# Shaping a nanobody against a YqcC-like protein

The binder covers a stretch of helices and adjoining loops on a YqcC-like domain-containing protein from an unclassified Cycloclasticus. This surface mixes aromatic and aliphatic side chains with polar groups available for hydrogen bonding.

Target sequence: MKNKYHAVADVLLKLEMEMRANSLWTAITPSSVGLHSIQPFCVDTLFFHEWLQFIYIPQLKNIVEEGRQLPSSCDIVPMAEESFKLTNKRTDTILELLVECEQILMT

Starting nanobody: QVQLQESGGGLVQPGGSLRLSCAASGSIFSIYDNGWYRQAPGKQRELVAAINSRGGTNYADSVKGRFTISRDNAKNTVYLQMNSLKPEDTAVYYCTALDNFIPKTYWGQGTQVTVSS

A model of the two together, with the target as the first chain:
Amino acid sequence: MKNKYHAVADVLLKLEMEMRANSLWTAITPSSVGLHSIQPFCVDTLFFHEWLQFIYIPQLKNIVEEGRQLPSSCDIVPMAEESFKLTNKRTDTILELLVECEQILMT
Amino acid sequence: QVQLQESGGGLVQPGGSLRLSCAASGSIFSIYDNGWYRQAPGKQRELVAAINSRGGTNYADSVKGRFTISRDNAKNTVYLQMNSLKPEDTAVYYCTALDNFIPKTYWGQGTQVTVSS
Repeated sequence: MKNKYHAVADVLLKLEMEMRANSLWTAITPSSVGLHSIQPFCVDTLFFHEWLQFIYIPQLKNIVEEGRQLPSSCDIVPMAEESFKLTNKRTDTILELLVECEQILMT
Repeated sequence: QVQLQESGGGLVQPGGSLRLSCAASGSIFSIYDNGWYRQAPGKQRELVAAINSRGGTNYADSVKGRFTISRDNAKNTVYLQMNSLKPEDTAVYYCTALDNFIPKTYWGQGTQVTVSS
């Protein structure tokens, strides 16, 4: 039986794997300025998949690795839905994983 | 709701130092990305320094080498150490917190820093 931290870690691993499989994982790190936007989703500096790769996933991984308190709510799925409408890449499993992660965080 | 309160501002001579503090109340402080912005009269608000929840930092070119941002999760506080102050640093300084999960950006009320002889 996995605890909440293990469940989050598993979803994040699957999320990275799906993003890589669908060419939504870049080898090029955005600029330091881009990574430190204070706009939600770094909407002024990053594509949504870059925000997932460089902000969302690393932040949750770091919380899990350090055993810190996880966020108790998360509301990023509407933005994911809107952003994924703009690409011809396959994103349905990625979206399902984001919903799953949100559900885990809310338990 | 997150509430942010800046302190430590004041009047200082050129070449002097000040340390700004930003105390946070409310939700989970350790998940925030934090920053300091400043706004001089008649100018646009500009980023001074940022620190993400993992400790990564970014500085405006005009303050690199003189200012240091840091955070103390145990005290729910973000700091800006300002050394070698210049008249051009005169501004109201605002701290920020970004919750990436809501998501939402929170702002403090600001603290005045005046660098003058």

Numbering is sequential along each chain, with no antibody scheme. All structures and binding effects here are computed, not measured. Each round makes substitutions in the working design, the best binder up to that point.

## Round 1: CDR3 positions 100 and 103

Do N100→M and P103→S reduce the binder's affinity? Yes, predicted affinity falls sharply.

N100 hydrogen-bonds to target Q59, whereas methionine makes nonpolar contact with target W51, I55, Y56 and Q59. P103 rests against target P40 and F41, but serine keeps only F41. Some CDR2 contacts also disappear. The lost bond or lost proline rigidity could be responsible, and both substitutions are dropped.

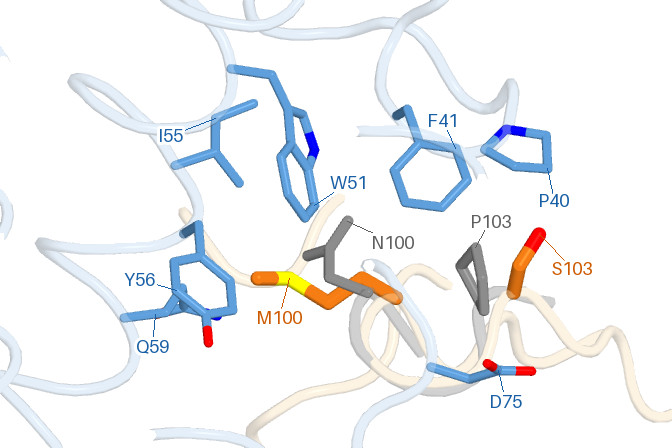
N100→M and P103→S near target P40, F41, I55 and Q59, with old side chains gray, new ones orange and target residues blue. Here and below, any dashes link polar atoms that lie close in one sampled model; the description keeps to bonds found in a majority of the models.

## Round 2: CDR2 position 52 and CDR3 position 98

Do N52→Y and L98→W leave affinity intact? No, it is predicted to drop steeply.

N52 only grazes target H36, while L98 lies against target I38. The variant cannot be placed reliably on the target. Two large rings may crowd the interface, and neither is kept.

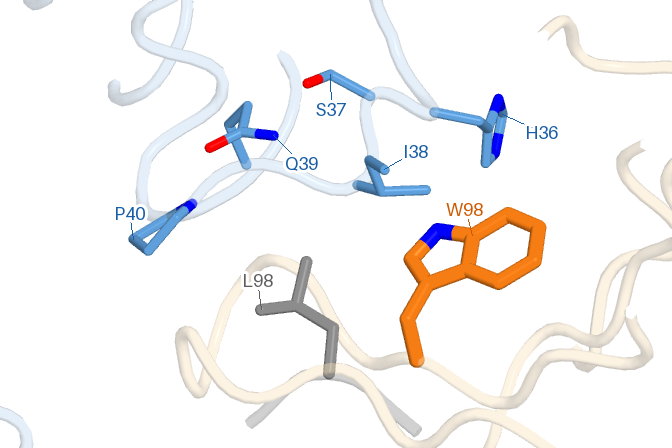
L98→W beside target H36, I38 and P40.

## Round 3: CDR1 position 30 and CDR3 position 101

Are S30→E and F101→Y a gain or a loss for binding? Seemingly a large loss, as modelled.

E30 swaps a backbone hydrogen bond to target R68 for a salt bridge. Y101 retains phenylalanine's contacts with target Y56, Q59, L60, P71, C74 and D75, adding a hydrogen bond to Q59. These contacts do not explain the loss, though burying a hydroxyl may be costly. The pair is discarded.

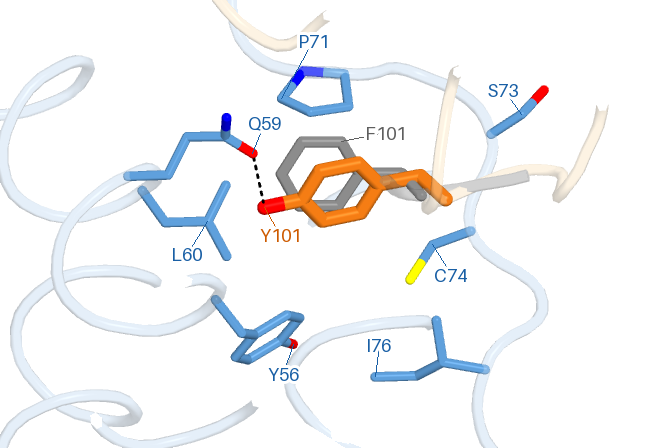
F101→Y among target Y56, Q59, L60, P71 and C74.

## Round 4: CDR1 position 30 and CDR3 position 102

With S30→E and I102→R, is the binder stronger or weaker than the working design? Stronger, by prediction.

This time E30 hardly reaches target R68. I102 only brushes target D75, whereas the longer, polar arginine hydrogen-bonds to target S73. Binder F101 and P103 gain contact with target I63 and I76, respectively. Both substitutions are kept, though their effects cannot be separated. E30's presence here makes tyrosine the likelier problem in round 3.

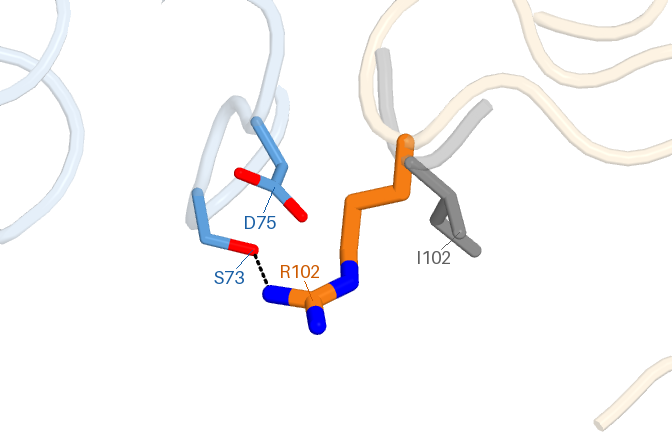
I102→R beside target S73 and D75.

## Round 5: CDR3 positions 96 and 98

What would you expect from T96→F with L98→F? Expect much weaker binding, probably.

T96 sits at the fringe of target I38, and L98 directly against it. With phenylalanine at both positions, no dependable binding arrangement emerges. There may be too little room for rings around I38. The working design stands.

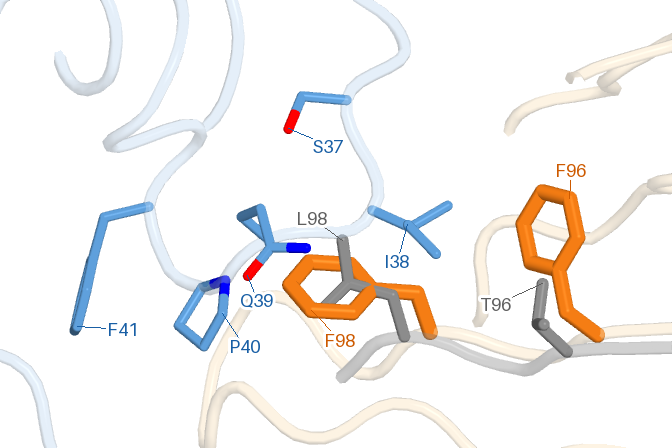
T96→F and L98→F near target S37, I38 and P40.

## Round 6: CDR3 positions 98 and 100

Do L98→F and N100→S reduce affinity? Yes, the predicted reduction is large.

In the working design, L98 meets target I38, and N100 touches target I55 while hydrogen-bonding to target Q59. The variant's placement is uncertain. Serine may be too short to reach Q59, but an aromatic residue at 98 is again a suspect. Neither substitution stays.

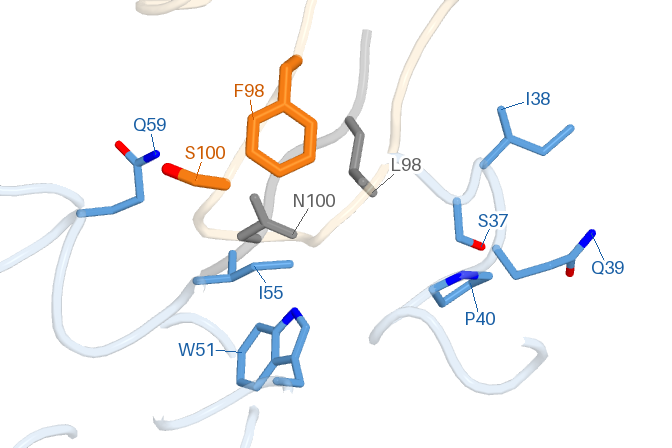
L98→F and N100→S near target I38, I55 and Q59.

## Round 7: CDR2 position 54

Does R54→N leave affinity intact? Yes, predicted affinity is about the same.

Arginine lies along target P58 and N62, while the shorter asparagine reaches only N62. Target Q59 gains a hydrogen bond from binder D33 and loses one with the backbone of binder I31. The positive charge appears dispensable, but with no gain, R54 remains.

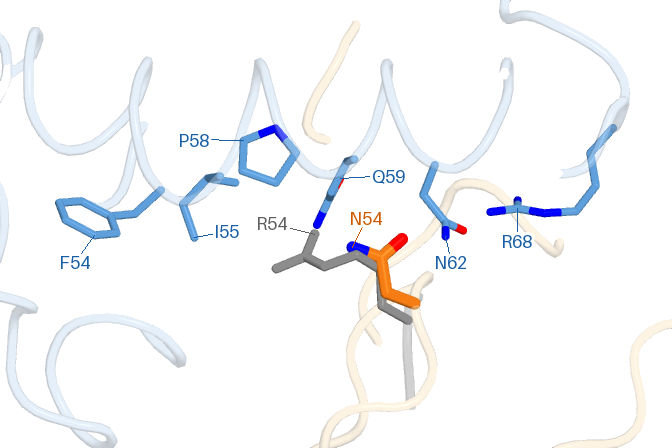
R54→N near target P58, Q59 and N62.

## Round 8: CDR2 position 56 and CDR3 position 102

Do G56→S and R102→L amount to a gain or a loss? A gain, the prediction suggests.

G56 now makes little contact with target H36, whereas serine hydrogen-bonds to it through both backbone and hydroxyl. Binder N58 also picks up target V33. L102 gives up arginine's bond to target S73, and round 4's added contacts with target I63 and I76 vanish. Serine is the plausible contributor, although it is not tested alone. Both substitutions carry forward.

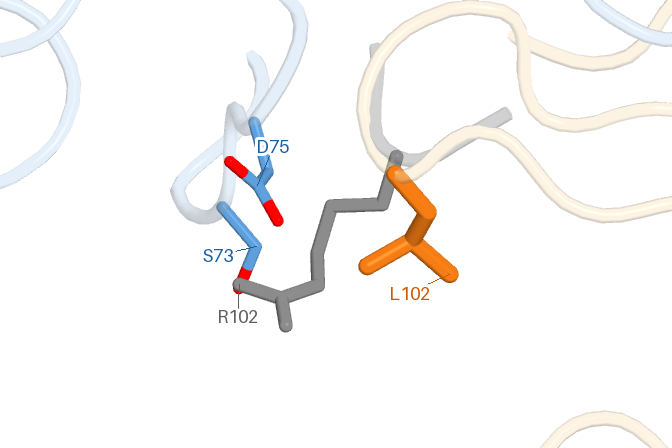
R102→L beside target S73 and D75.

## Round 9: CDR3 positions 101 and 102

Do F101→R and L102→Y make a stronger binder or a weaker one? A far weaker one, in the model.

F101 nestles among target Y56, L60, P71 and C74, while L102 skims target S73 and D75. The variant finds no convincing fit. A charge in that largely nonpolar pocket is probably costly, though tyrosine may contribute. Both are set aside.

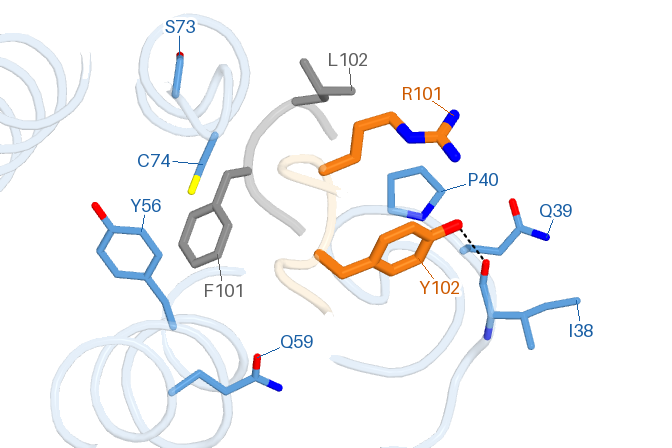
F101→R and L102→Y near target Y56, Q59, S73 and C74.

## Round 10: CDR1 position 28

What should happen with I28→Q? Expect stronger binding, according to the prediction.

Isoleucine leans on target Q69. Glutamine instead hydrogen-bonds to the backbone of target L70 and S72 and to the S72 side chain, and touches target P71, as binder I31 now does too. An amide can both donate and accept hydrogen bonds, which likely suits this loop's exposed backbone. Q28 joins the working design.

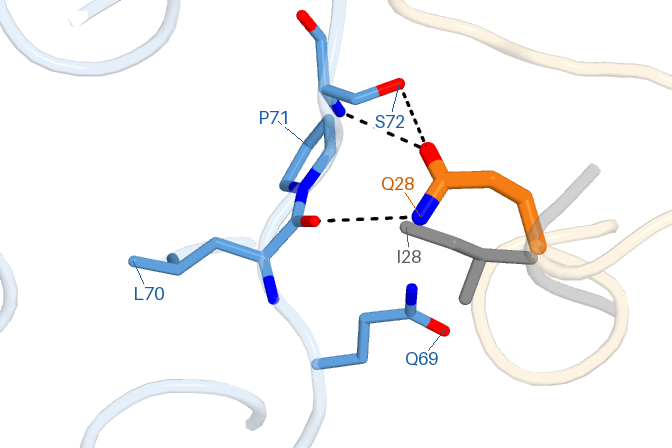
I28→Q beside target Q69, L70, P71 and S72.

## Round 11: CDR1 position 28 and CDR3 position 103

Do Q28→I and P103→L lower affinity? Yes, greatly, by prediction.

Isoleucine removes the amide that bonds to target L70 and S72, and leucine replaces the proline against target P40 and F41. The modelled complex is unreliable. Since earlier designs dock well with I28, that uncertainty probably comes from losing the proline. Q28 and P103 stay.

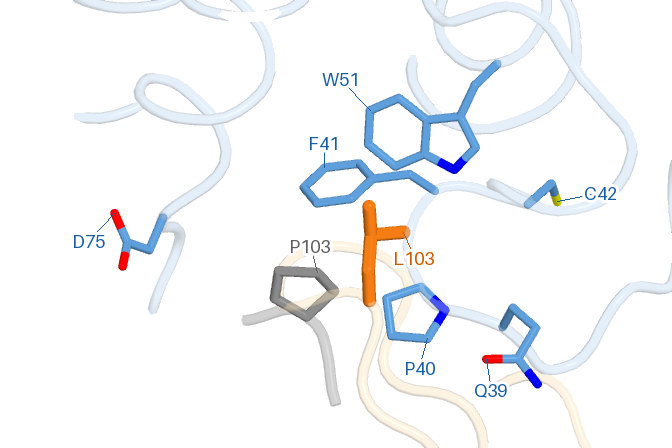
P103→L, laid onto the earlier design's pose, near target P40 and F41.

## Round 12: CDR2 position 54

Does affinity survive R54→G intact? No, predicted affinity drops.

Glycine loses arginine's contacts with target P58 and N62. Target Q59 switches from binder I31 to D33, but it also does so in round 7 without penalty. The missing N62 contact, or glycine's extra flexibility, is therefore a better explanation. R54 is retained.

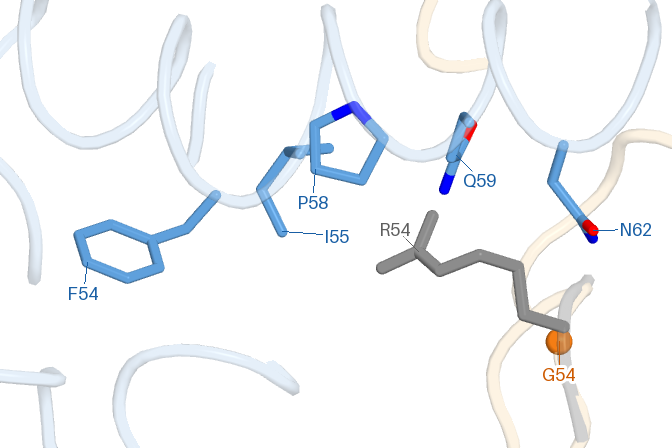
R54→G near target P58, Q59 and N62.

## Round 13: CDR3 positions 101 and 103

Would you call F101→N with P103→L a gain or a loss? Seemingly a heavy loss in computed affinity.

The substitutions remove both the ring among target Y56, L60 and P71 and the proline against target P40 and F41. No trustworthy arrangement results. Either change could unsettle CDR3, and neither is adopted.

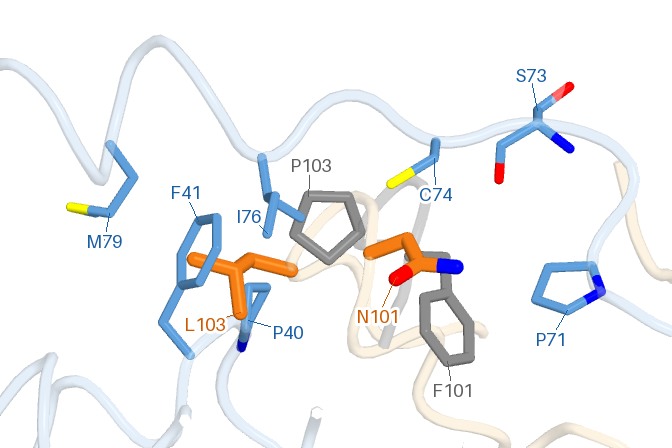
F101→N and P103→L, laid onto the earlier design's pose, near target P40, F41, P71 and C74.

## Round 14: CDR3 position 101

Is the F101→T variant stronger or weaker than the working design? It is predicted to be much weaker.

Threonine keeps target Q59 and P71 but loses Y56, L60 and C74. The backbone bond to target D75 passes to binder L102, and binder Q28 loses its bonds to the target backbone. This lone substitution shows that F101 matters, probably because its ring fills the pocket and holds neighbouring contacts in place. F101 stays.

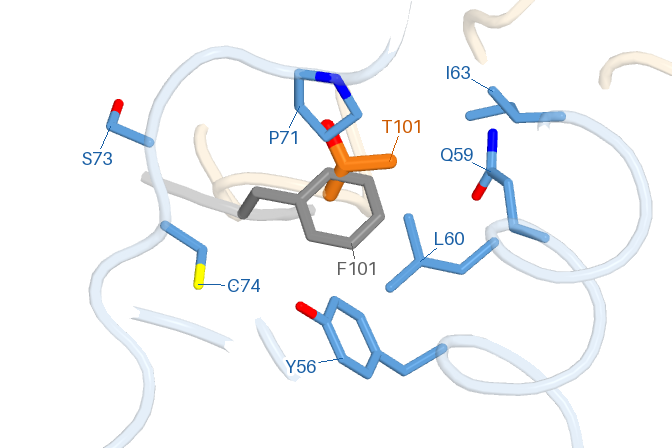
F101→T among target Y56, Q59, L60, P71 and C74.

## Round 15: CDR3 position 105

What would you expect of T105→V? Expect roughly unchanged binding.

Threonine touches target I38 and hydrogen-bonds to its backbone. Valine, similar in shape but lacking the hydroxyl, keeps only the nonpolar contact. Shape seems to count for more than the bond here. The working design keeps T105.

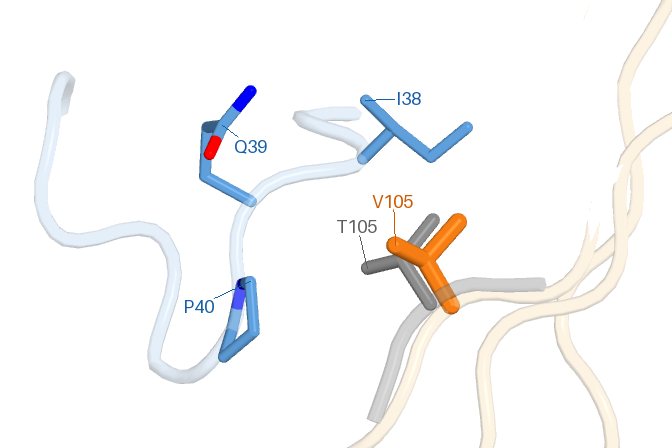
T105→V beside target I38, Q39 and P40.

## Round 16: CDR1 position 28 and CDR3 position 98

Do Q28→L and L98→I reduce affinity? Yes, the computed drop is large.

Leucine falls back on target Q69, without glutamine's bonds to target L70 and S72. I98 still meets target I38, but binder T105 no longer rests against it. The missing amide fits round 10, though isoleucine's different branching may add to the cost. Both substitutions are dropped.

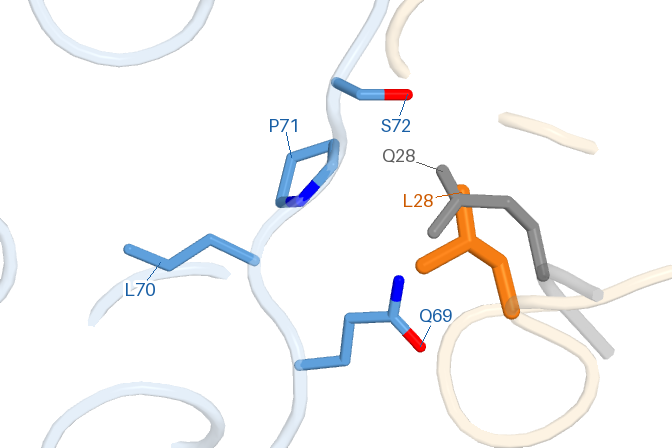
Q28→L beside target Q69, L70, P71 and S72.

## Round 17: CDR1 position 31 and CDR2 position 53

Do I31→T and S53→N preserve affinity? No, it is predicted to fall a long way.

Both positions still hydrogen-bond to target Q59, and N53 also presses against it. However, T31 loses isoleucine's contact with target P71, and binder Q28 loses P71 and the backbone of target S72. The smaller, more polar threonine may loosen CDR1, though asparagine could share the blame. Neither is kept.

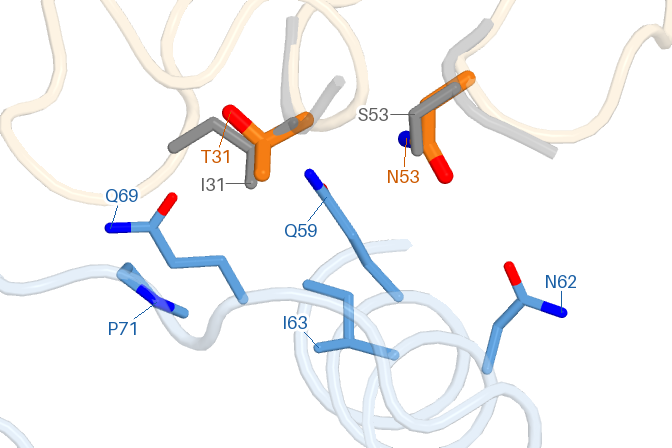
I31→T and S53→N near target Q59, N62 and P71.

## What this target wants

The best design is the one from round 10. It carries I28→Q, S30→E, G56→S and I102→L, and is predicted to bind far better than the start, with a confidently modelled interface.

Final nanobody: QVQLQESGGGLVQPGGSLRLSCAASGSQFEIYDNGWYRQAPGKQRELVAAINSRGSTNYADSVKGRFTISRDNAKNTVYLQMNSLKPEDTAVYYCTALDNFLPKTYWGQGTQVTVSS

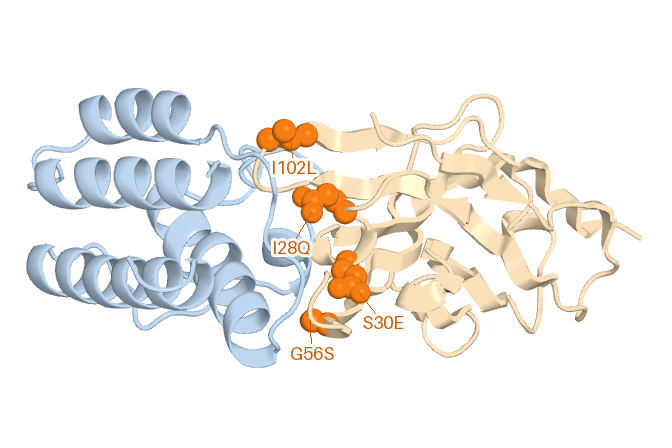
The final complex, with the target pale blue, the binder pale orange and side chains that differ from the start as orange spheres.

The predictions favor a nonpolar CDR3 anchor: F101 in the pocket of target Y56, L60, P71 and C74, P103 against target P40 and F41, and L98 against target I38. Around it they favor well-placed polar groups, with Q28 reaching target L70 and S72, S56 meeting target H36, and S53 and N100 bonding to target Q59. They also favor keeping the nonpolar I31 beside target P71. The evidence is clearest for F101 and Q28, since the other positions named here change only in pairs.

There is more freedom at binder position 54, which accepts arginine or asparagine, and at 105, which accepts threonine or valine. The predictions argue against glycine at 54, aliphatic residues at 28, aromatic bulk at 98, replacing P103, and smaller, polar or charged residues at 101.